Variants of a minibinder against a BrnT family toxin

The starting design was an 89-residue helical minibinder modelled against a bacterial BrnT family toxin. All structures and outcomes here were computed, and although plausible, none was checked by experiment.

Target sequence: MTATFDPKKDAENLKKHGVSLTEGDGVLSDPLAVTIEDDSAEGEQRFVTLGANTFGTPMVVVWTPRDDDIRIISVRKPTPKERRNYEKGI

Starting binder sequence: SEVAEAIVEIFAEVFEGRVDAFPARRRILEEFNLSPRLYRRVAEVLGKQGLAYAMELAKIRGDPEKRRELIERTAETVARSLEEIFAAQ

Structure prediction before any mutation:
């Protein structure tokens, strides 16, 4: 399983959220991460993963499966509620 | 073990959409008084299988019978992994 992203989406994410999509790899590799289905759109199915990046900082990754790979759509900092949820579960 | 079976049942409720993932993880930590080391190993199994479930769910989107079968298979894998963890105690 390999995570990929579009460089144009990475630039958009950096502008919007101040974070590179490259931080998503650490989050998806966090064994303590929690993944939930994002059932808000009818088209391509999306998932949301809350986990720690390589620096131990909680982040939220939105992604979609592409065959046996993962396509990262966005990465952002968690809200205070999301951060508390992650920290309480460890 | 009885603890492993109870944990699997709680997590199956998450897959079925009856319970949110974070409250379920808090229940597991608090209800079974797992040591921090043991809880970490359990949480790692649940995180890995949650991601695996999401990857497989995308392939069977919209089929409730296949979703039910996927939940059962995932629960069986979690059960085996937890039994190994608890047997090593």
């Amino acid at each position: 399983m390999t995570a990929t992203f579009d460089p144009k989406k990475d630039a958009e994410n950096l502008k919007k959220h101040g974070v590179s999509l490259t931080e998503g790899d650490g989050v998806l590799s966090d064994p303590l991460a929690v993944t939930i289905e994002d059932d808000s759109a009818e088209g391509e199915q999306r998932f949301v993963t809350l986990g720690a990046n390589t620096f131990g900082t909680p982040m939220v990754v939105v992604w979609t499966p592409r065959d046996d790979d993962i396509r990262i759509i966005s990465v952002r900092k968690p809200t205070p509620k999301e951060r508390r949820n992650y920290e309480k579960g460890i | 073990s009885e603890v492993a079976e109870a944990i699997v049942e709680i997590f199956a409720e998450v897959f079925e959409g009856r319970v949110d993932a974070f409250p379920a993880r808090r229940r597991i930590l608090e209800e079974f008084n797992l040591s921090p080391r043991l809880y970490r190993r359990v949480a790692e199994v649940l995180g890995k299988q949650g991601l695996a479930y999401a990857m497989e769910l995308a392939k069977i989107r919209g089929d409730p019978e296949k979703r039910r079968e996927l939940i059962e298979r995932t629960a069986e894998t979690v059960a085996r992994s937890l039994e190994e963890i608890f047997a090593a105690q």

The binder met the target with its second and third helices. Helix 2 lay across the target's V34 and L50 and reached N85 and K88 near its C-terminus. Helix 3 ran from the target's P31 and L32 to a largely nonpolar patch around M1, F47, W63, P65 and I70, beside which binder K59 formed a salt bridge with target D68. Each trial was compared with the best design up to that point, called the parent.

Trial 1 changed Y to K at position 39 in helix 3, where the tyrosine had rested on target G89 and hydrogen-bonded to its backbone. In this binder, the change was a predicted improvement for binding. K39 made no lasting target contact, but binder R25 now lay against G89, so removing the ring may have let the target's tail settle toward helix 2. K39 was carried forward.

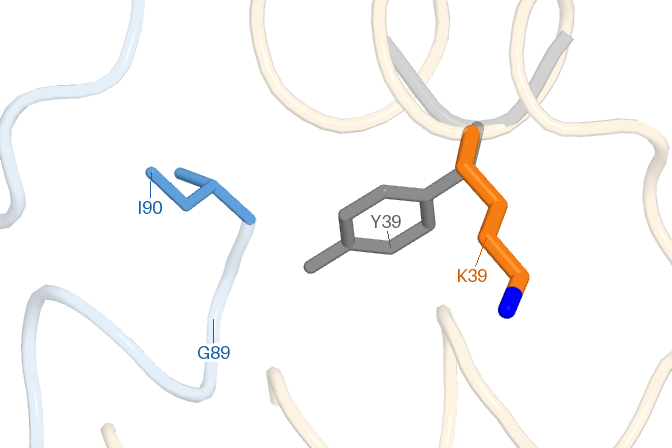
Y to K at position 39, with the old side chain in gray, the new one in orange and target G89 and I90 in blue. Only one of the repeated predictions is pictured each time, with dashes for its possible hydrogen bonds; the description keeps to bonds found in a majority of the models.

Trial 2 changed F to M at position 22 in helix 2, whose ring had sat against target V34, L50 and N85. Swapped into the parent, methionine impaired modelled binding. It kept V34 and N85 but lost L50, suggesting that a flexible chain covered this patch less fully than a broad ring.

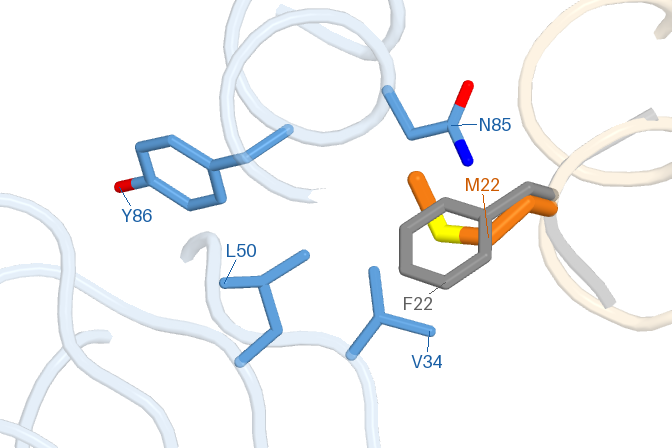
F to M at position 22, with target V34, L50, N85 and Y86.

Trial 3 changed F to G at position 22, the same contact with target V34, L50 and N85. With glycine introduced, predicted affinity fell sharply. The binder could not be placed reliably on the target. Glycine probably both emptied the contact and loosened helix 2.

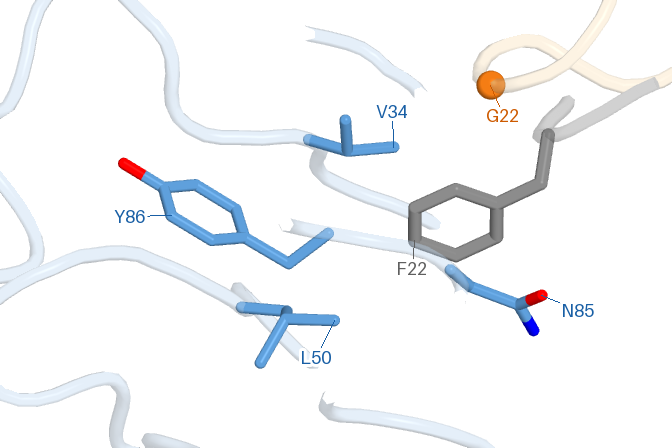
F to G at position 22, with target V34, L50, N85 and Y86.

Trial 4 changed M to N at position 55 in helix 3, where methionine had nestled among target M1, W63, P65, D68 and I70. This was a large setback for computed binding. No dependable arrangement of the complex emerged, and asparagine was likely too short and polar for this mostly hydrophobic pocket.

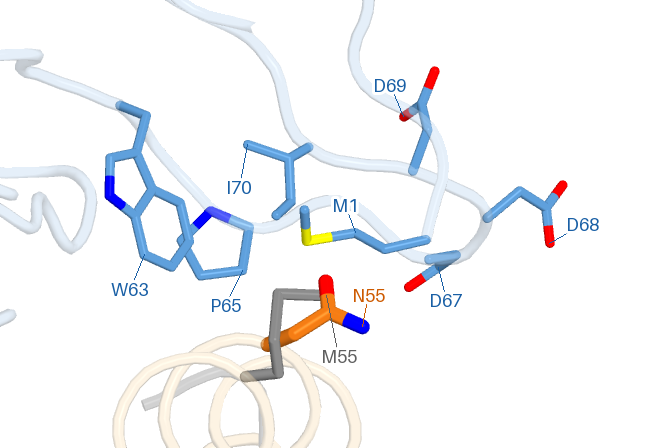
M to N at position 55, with target M1, W63, P65, D68 and I70.

Trial 5 changed F to I at position 22, which had covered target V34, L50 and N85. Placed in the parent, isoleucine weakened predicted binding. The binder's position became uncertain. Hydrophobicity alone seemed insufficient, perhaps because a branched side chain could not match the ring's reach and flat face.

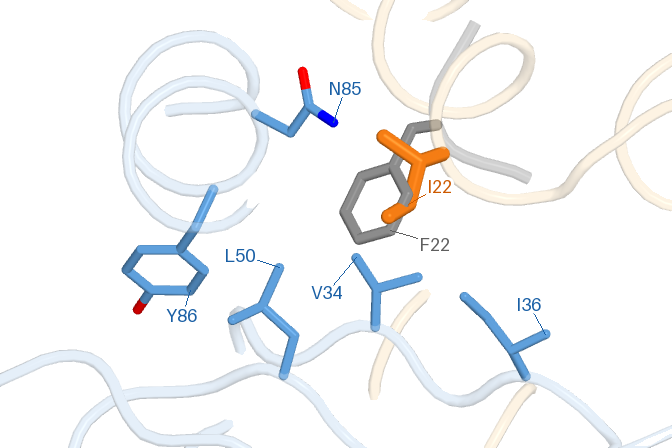
F to I at position 22, with target V34, I36, L50 and N85.

Trial 6 changed A to L at position 54 in helix 3, where the methyl group had touched target F47 and W63. With leucine there, computed affinity dropped steeply. The model gave no trustworthy placement, plausibly because the extra bulk held the helix away from those aromatic residues.

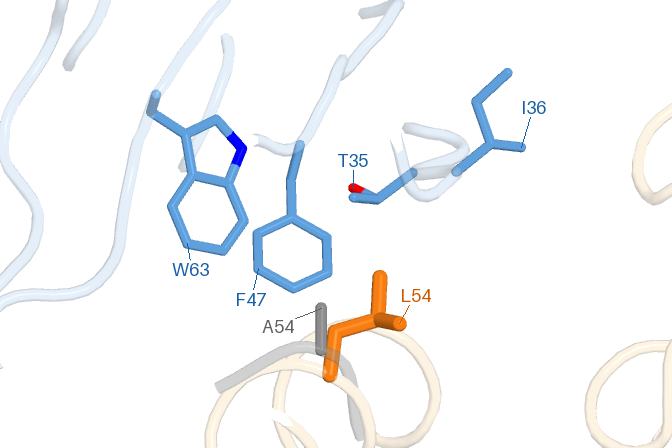
A to L at position 54, with target T35, I36, F47 and W63.

Trial 7 changed A to S at position 54, again at the contact with target F47 and W63. Serine was a setback for predicted binding, though a smaller one than leucine. It still touched both rings, so it appeared to fit, but burying a hydroxyl against them probably carried a cost.

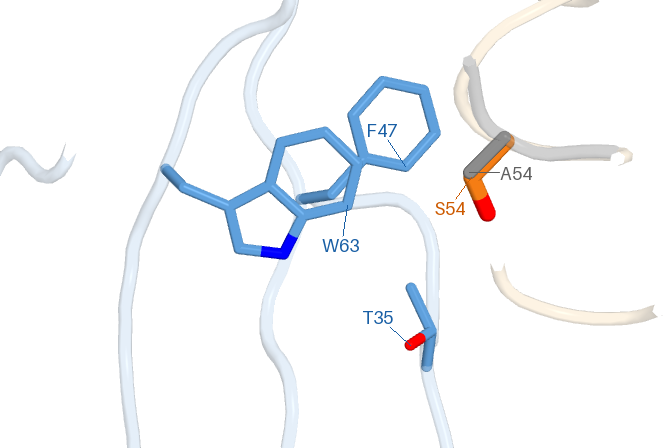
A to S at position 54, with target T35, F47 and W63.

Trial 8 changed R to F at position 25 in helix 2. The arginine had hydrogen-bonded to the backbone of target L32 and G89 and leaned on V34 and G89. Swapped into the parent, phenylalanine severely impaired modelled binding. No clear binding mode remained. Backbone carbonyls need hydrogen-bond donors, and the phenyl ring's lack of any was the likely cause.

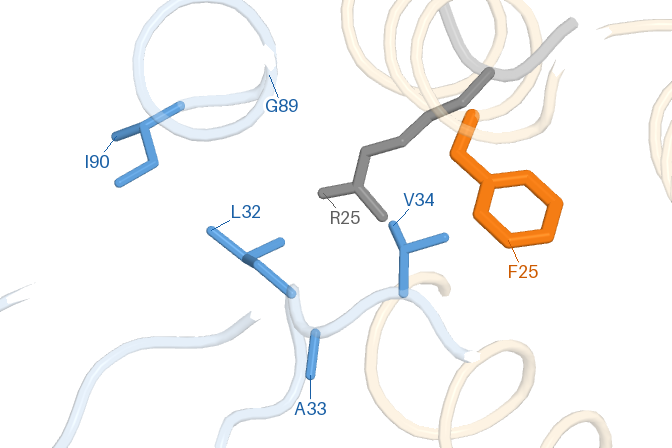
R to F at position 25, with target L32, A33, V34, G89 and I90.

Trial 9 changed M to E at position 55, in the pocket of target M1, W63, P65, D68 and I70. With glutamate introduced, expected affinity fell a long way. The complex was poorly defined, probably because a negative charge suited neither the nonpolar pocket nor nearby D68.

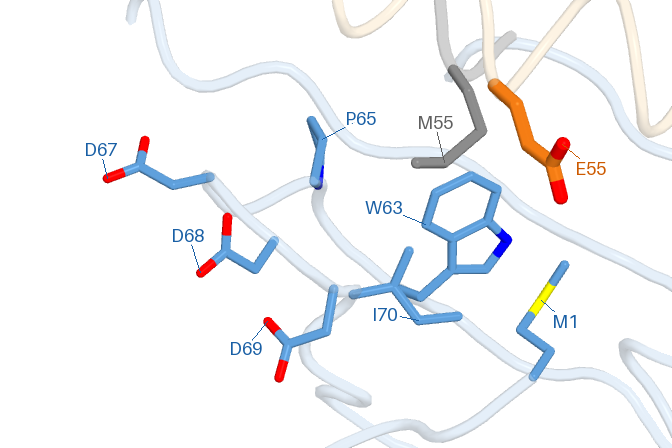
M to E at position 55, with target M1, W63, P65, D68 and I70.

Trial 10 changed A to I at position 54, where alanine had adjoined target F47 and W63. In this binder, isoleucine was a major setback for predicted binding. As with leucine, the binder found no reliable placement, which supported the idea of a gap with room for only a small side chain.

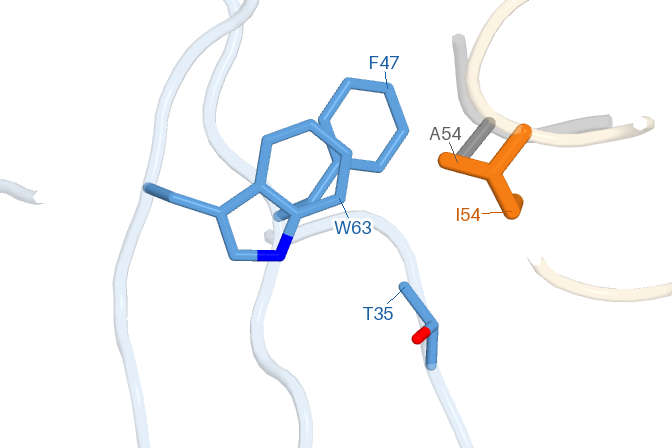
A to I at position 54, with target T35, F47 and W63.

Trial 11 changed L to I at position 51 in helix 3, where leucine had pressed against target M1 and W63. Put into the parent, the change impaired computed binding. The docking was too uncertain to read new contacts. Since the two residues are isomers, the position of the branch or isoleucine's lower helix preference may have mattered.

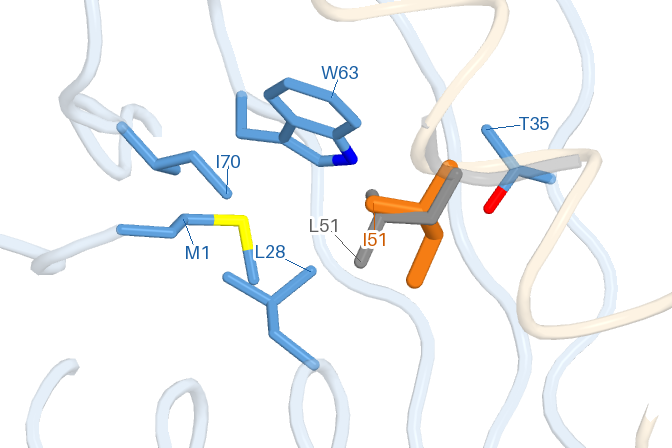
L to I at position 51, with target M1, L28, T35, W63 and I70.

Trial 12 changed F to S at position 22, the residue facing target V34, L50 and N85. With serine in place, predicted affinity fell. The model did not settle on a bound arrangement. A small polar group presumably left the patch uncovered, although the loss was milder than with glycine.

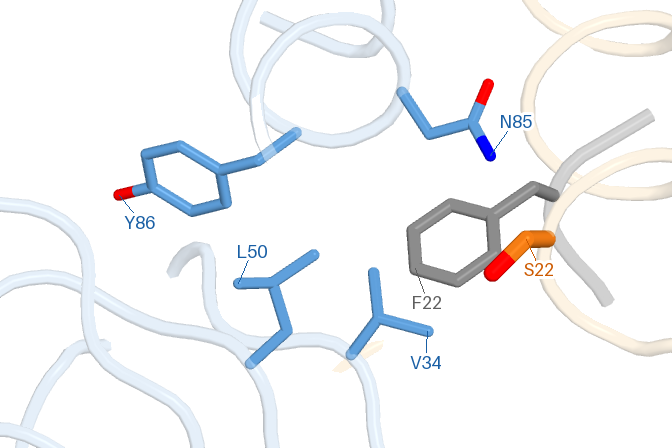
F to S at position 22, with target V34, L50, N85 and Y86.

Trial 13 changed F to L at position 15 in helix 1, which had made no consistent contact with the target. Leucine was an improvement for modelled binding. It also stayed off the target, but other binder residues shifted. R25 traded its backbone hydrogen bond with target L32 for one with N85 and stopped leaning on G89, E44 reached target L32, and R26 came near the like charge of target K88. These mixed shifts did not clearly explain the gain, which may have come from repacking within the binder. L15 joined K39 in the parent.

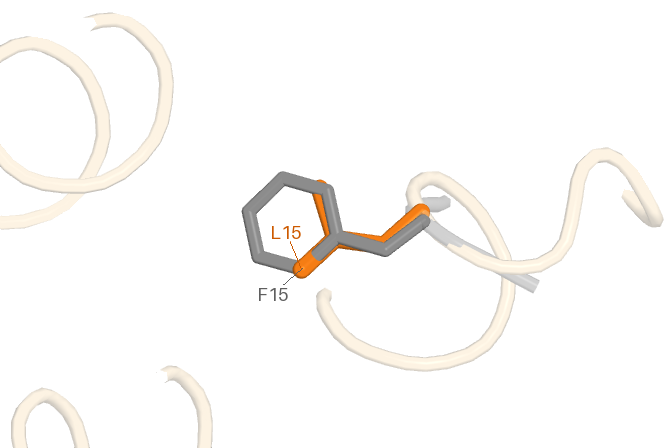
F to L at position 15, with no target residue near enough to be drawn.

Trial 14 changed G to A at position 47 in helix 3, where glycine had only grazed target P31 and A33. Swapped into the parent, alanine reduced predicted binding. It touched target L32, which binder E44 then lost. Binder R25 regained its hydrogen bond to the L32 backbone, and binder M55 and L57 reached target D69 and E37, respectively. Despite the added contacts, the methyl may have nudged the helix out of its preferred position.

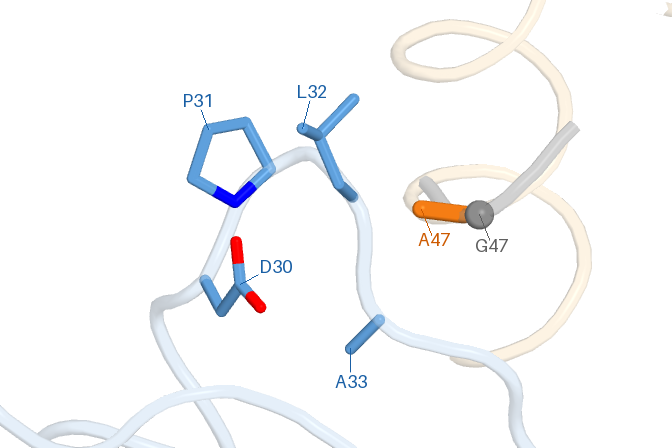
G to A at position 47, with target D30, P31, L32 and A33.

Trial 15 changed A to S at position 43 in helix 3, where alanine had lightly brushed target P31, L32 and I90. With serine introduced, computed affinity fell sharply. S43 hydrogen-bonded to the backbone of target G89, but binder R25 lost its contact with target V34 and its hydrogen bonds to the N85 and Y86 backbone. The new bond may have held the target's tail in a way that displaced the arginine.

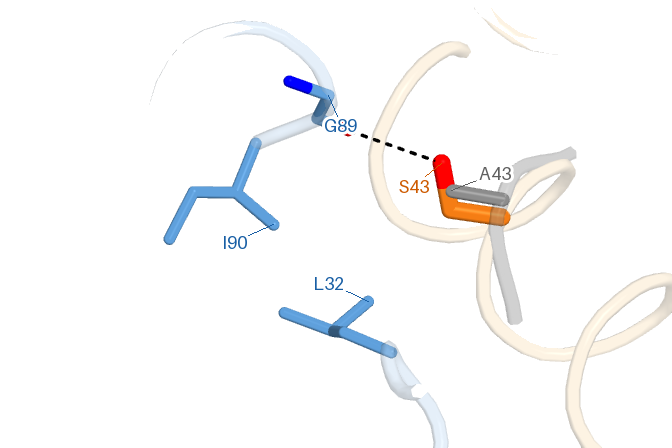
A to S at position 43, with target L32, G89 and I90.

Trial 16 changed A to L at position 43, the same glancing contact with target P31, L32 and I90. Leucine was a predicted improvement for binding. It rested against target I90, and binder R25 gained packing against target Y86. The longer nonpolar side chain probably filled space that alanine had left open. L43 was carried forward with L15 and K39.

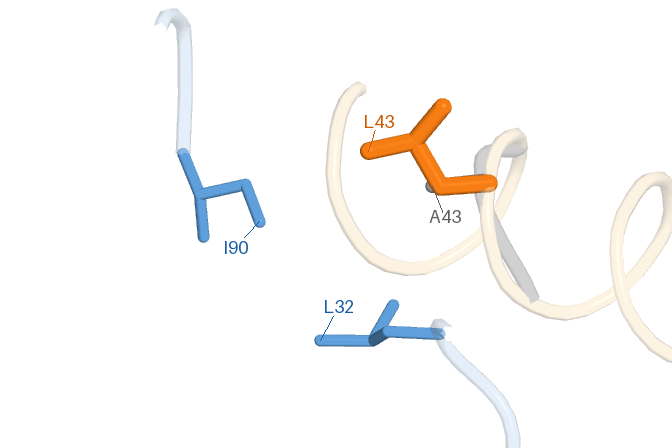
A to L at position 43, with target L32 and I90.

Trial 17 changed E to M at position 44 in helix 3, where glutamate had lain along target P31 and L32. Placed in the parent, methionine left modelled binding about the same. It touched the same residues, suggesting that the contact depended on the side chain's carbon stem more than its charge. The parent kept E44.

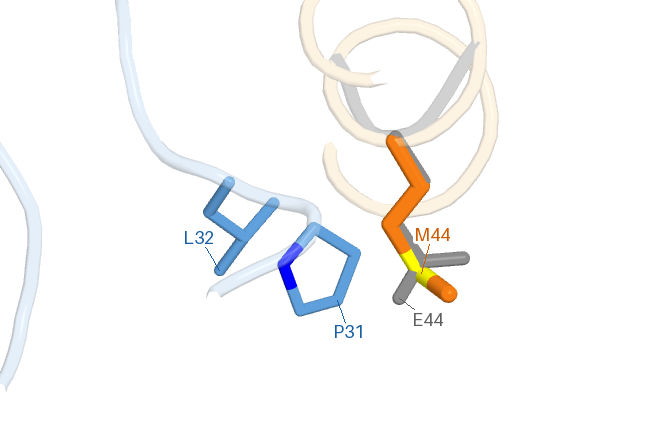
E to M at position 44, with target P31 and L32.

Trial 18 changed M to L at position 55, where methionine had spanned target M1, W63, P65, D68 and I70. With leucine introduced, predicted affinity fell. Leucine kept M1, W63 and I70 but lost P65 and D68. It was tolerated better than the polar replacements had been, yet apparently lacked methionine's reach.

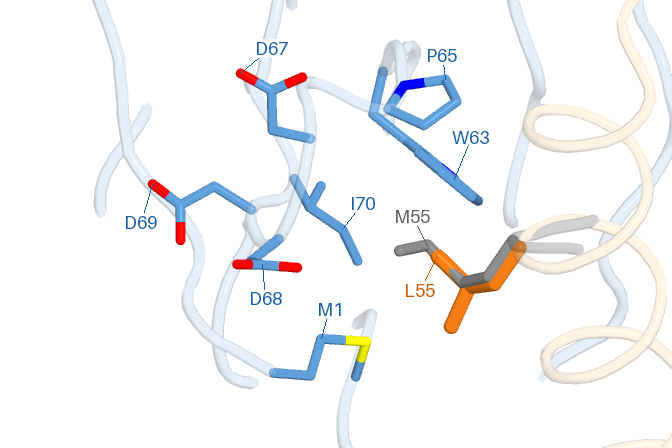
M to L at position 55, with target M1, W63, P65, D68 and I70.

Trial 19 changed F to H at position 22, which in this parent had touched target I36 as well as V34, L50 and N85. Histidine was a large setback for computed binding. It kept V34 and N85 but lost I36 and L50, while binder R25 shifted its packing from target Y86 to G89. A smaller, polar ring was probably a poor match for these aliphatic side chains.

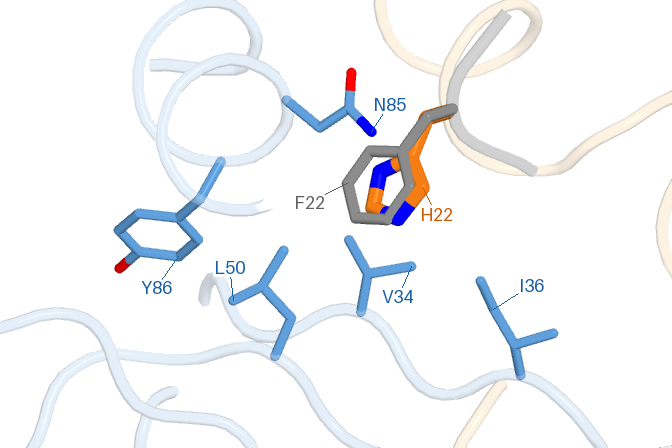
F to H at position 22, with target V34, I36, L50, N85 and Y86.

The best design overall was that of trial 16, which combined F to L at position 15, Y to K at position 39 and A to L at position 43. Its predicted binding ranked far above that of the start, and its interface was modelled with confidence.

Final binder sequence: SEVAEAIVEIFAEVLEGRVDAFPARRRILEEFNLSPRLKRRVLEVLGKQGLAYAMELAKIRGDPEKRRELIERTAETVARSLEEIFAAQ

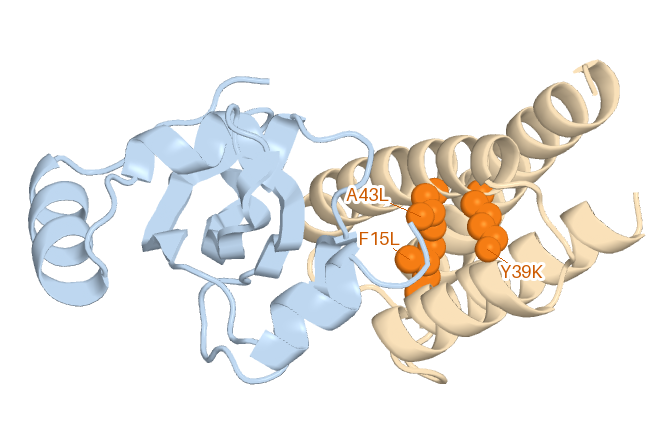
The whole final complex, with the target in pale blue, the binder in pale orange and the side chains that differ from the start as orange spheres.

The predictions favored a binder with closely fitted hydrophobic contacts on both interface helices. On helix 2, they preferred phenylalanine at position 22, over target V34, I36 and L50, to every aliphatic, small or polar replacement tried. Arginine at position 25 supplied hydrogen bonds to the target backbone at N85 and Y86. On helix 3, they favored leucine at 51 against target M1 and W63, a small nonpolar alanine at 54 against F47 and W63, and a long, flexible methionine at 55 in the pocket around W63, P65 and I70. The salt bridge from binder K59 to target D68 persisted, though that position was never varied.

Around these contacts, the predictions favored leucine at 43 against target I90, glycine over alanine at 47, lysine over tyrosine at 39 and, away from the interface, leucine over phenylalanine at 15. Position 44 accepted glutamate or methionine. They argued against polar groups at 22, 43, 54 and 55, glycine at 22, added bulk at 54, isoleucine at 51 and a nonpolar ring in place of the arginine at 25.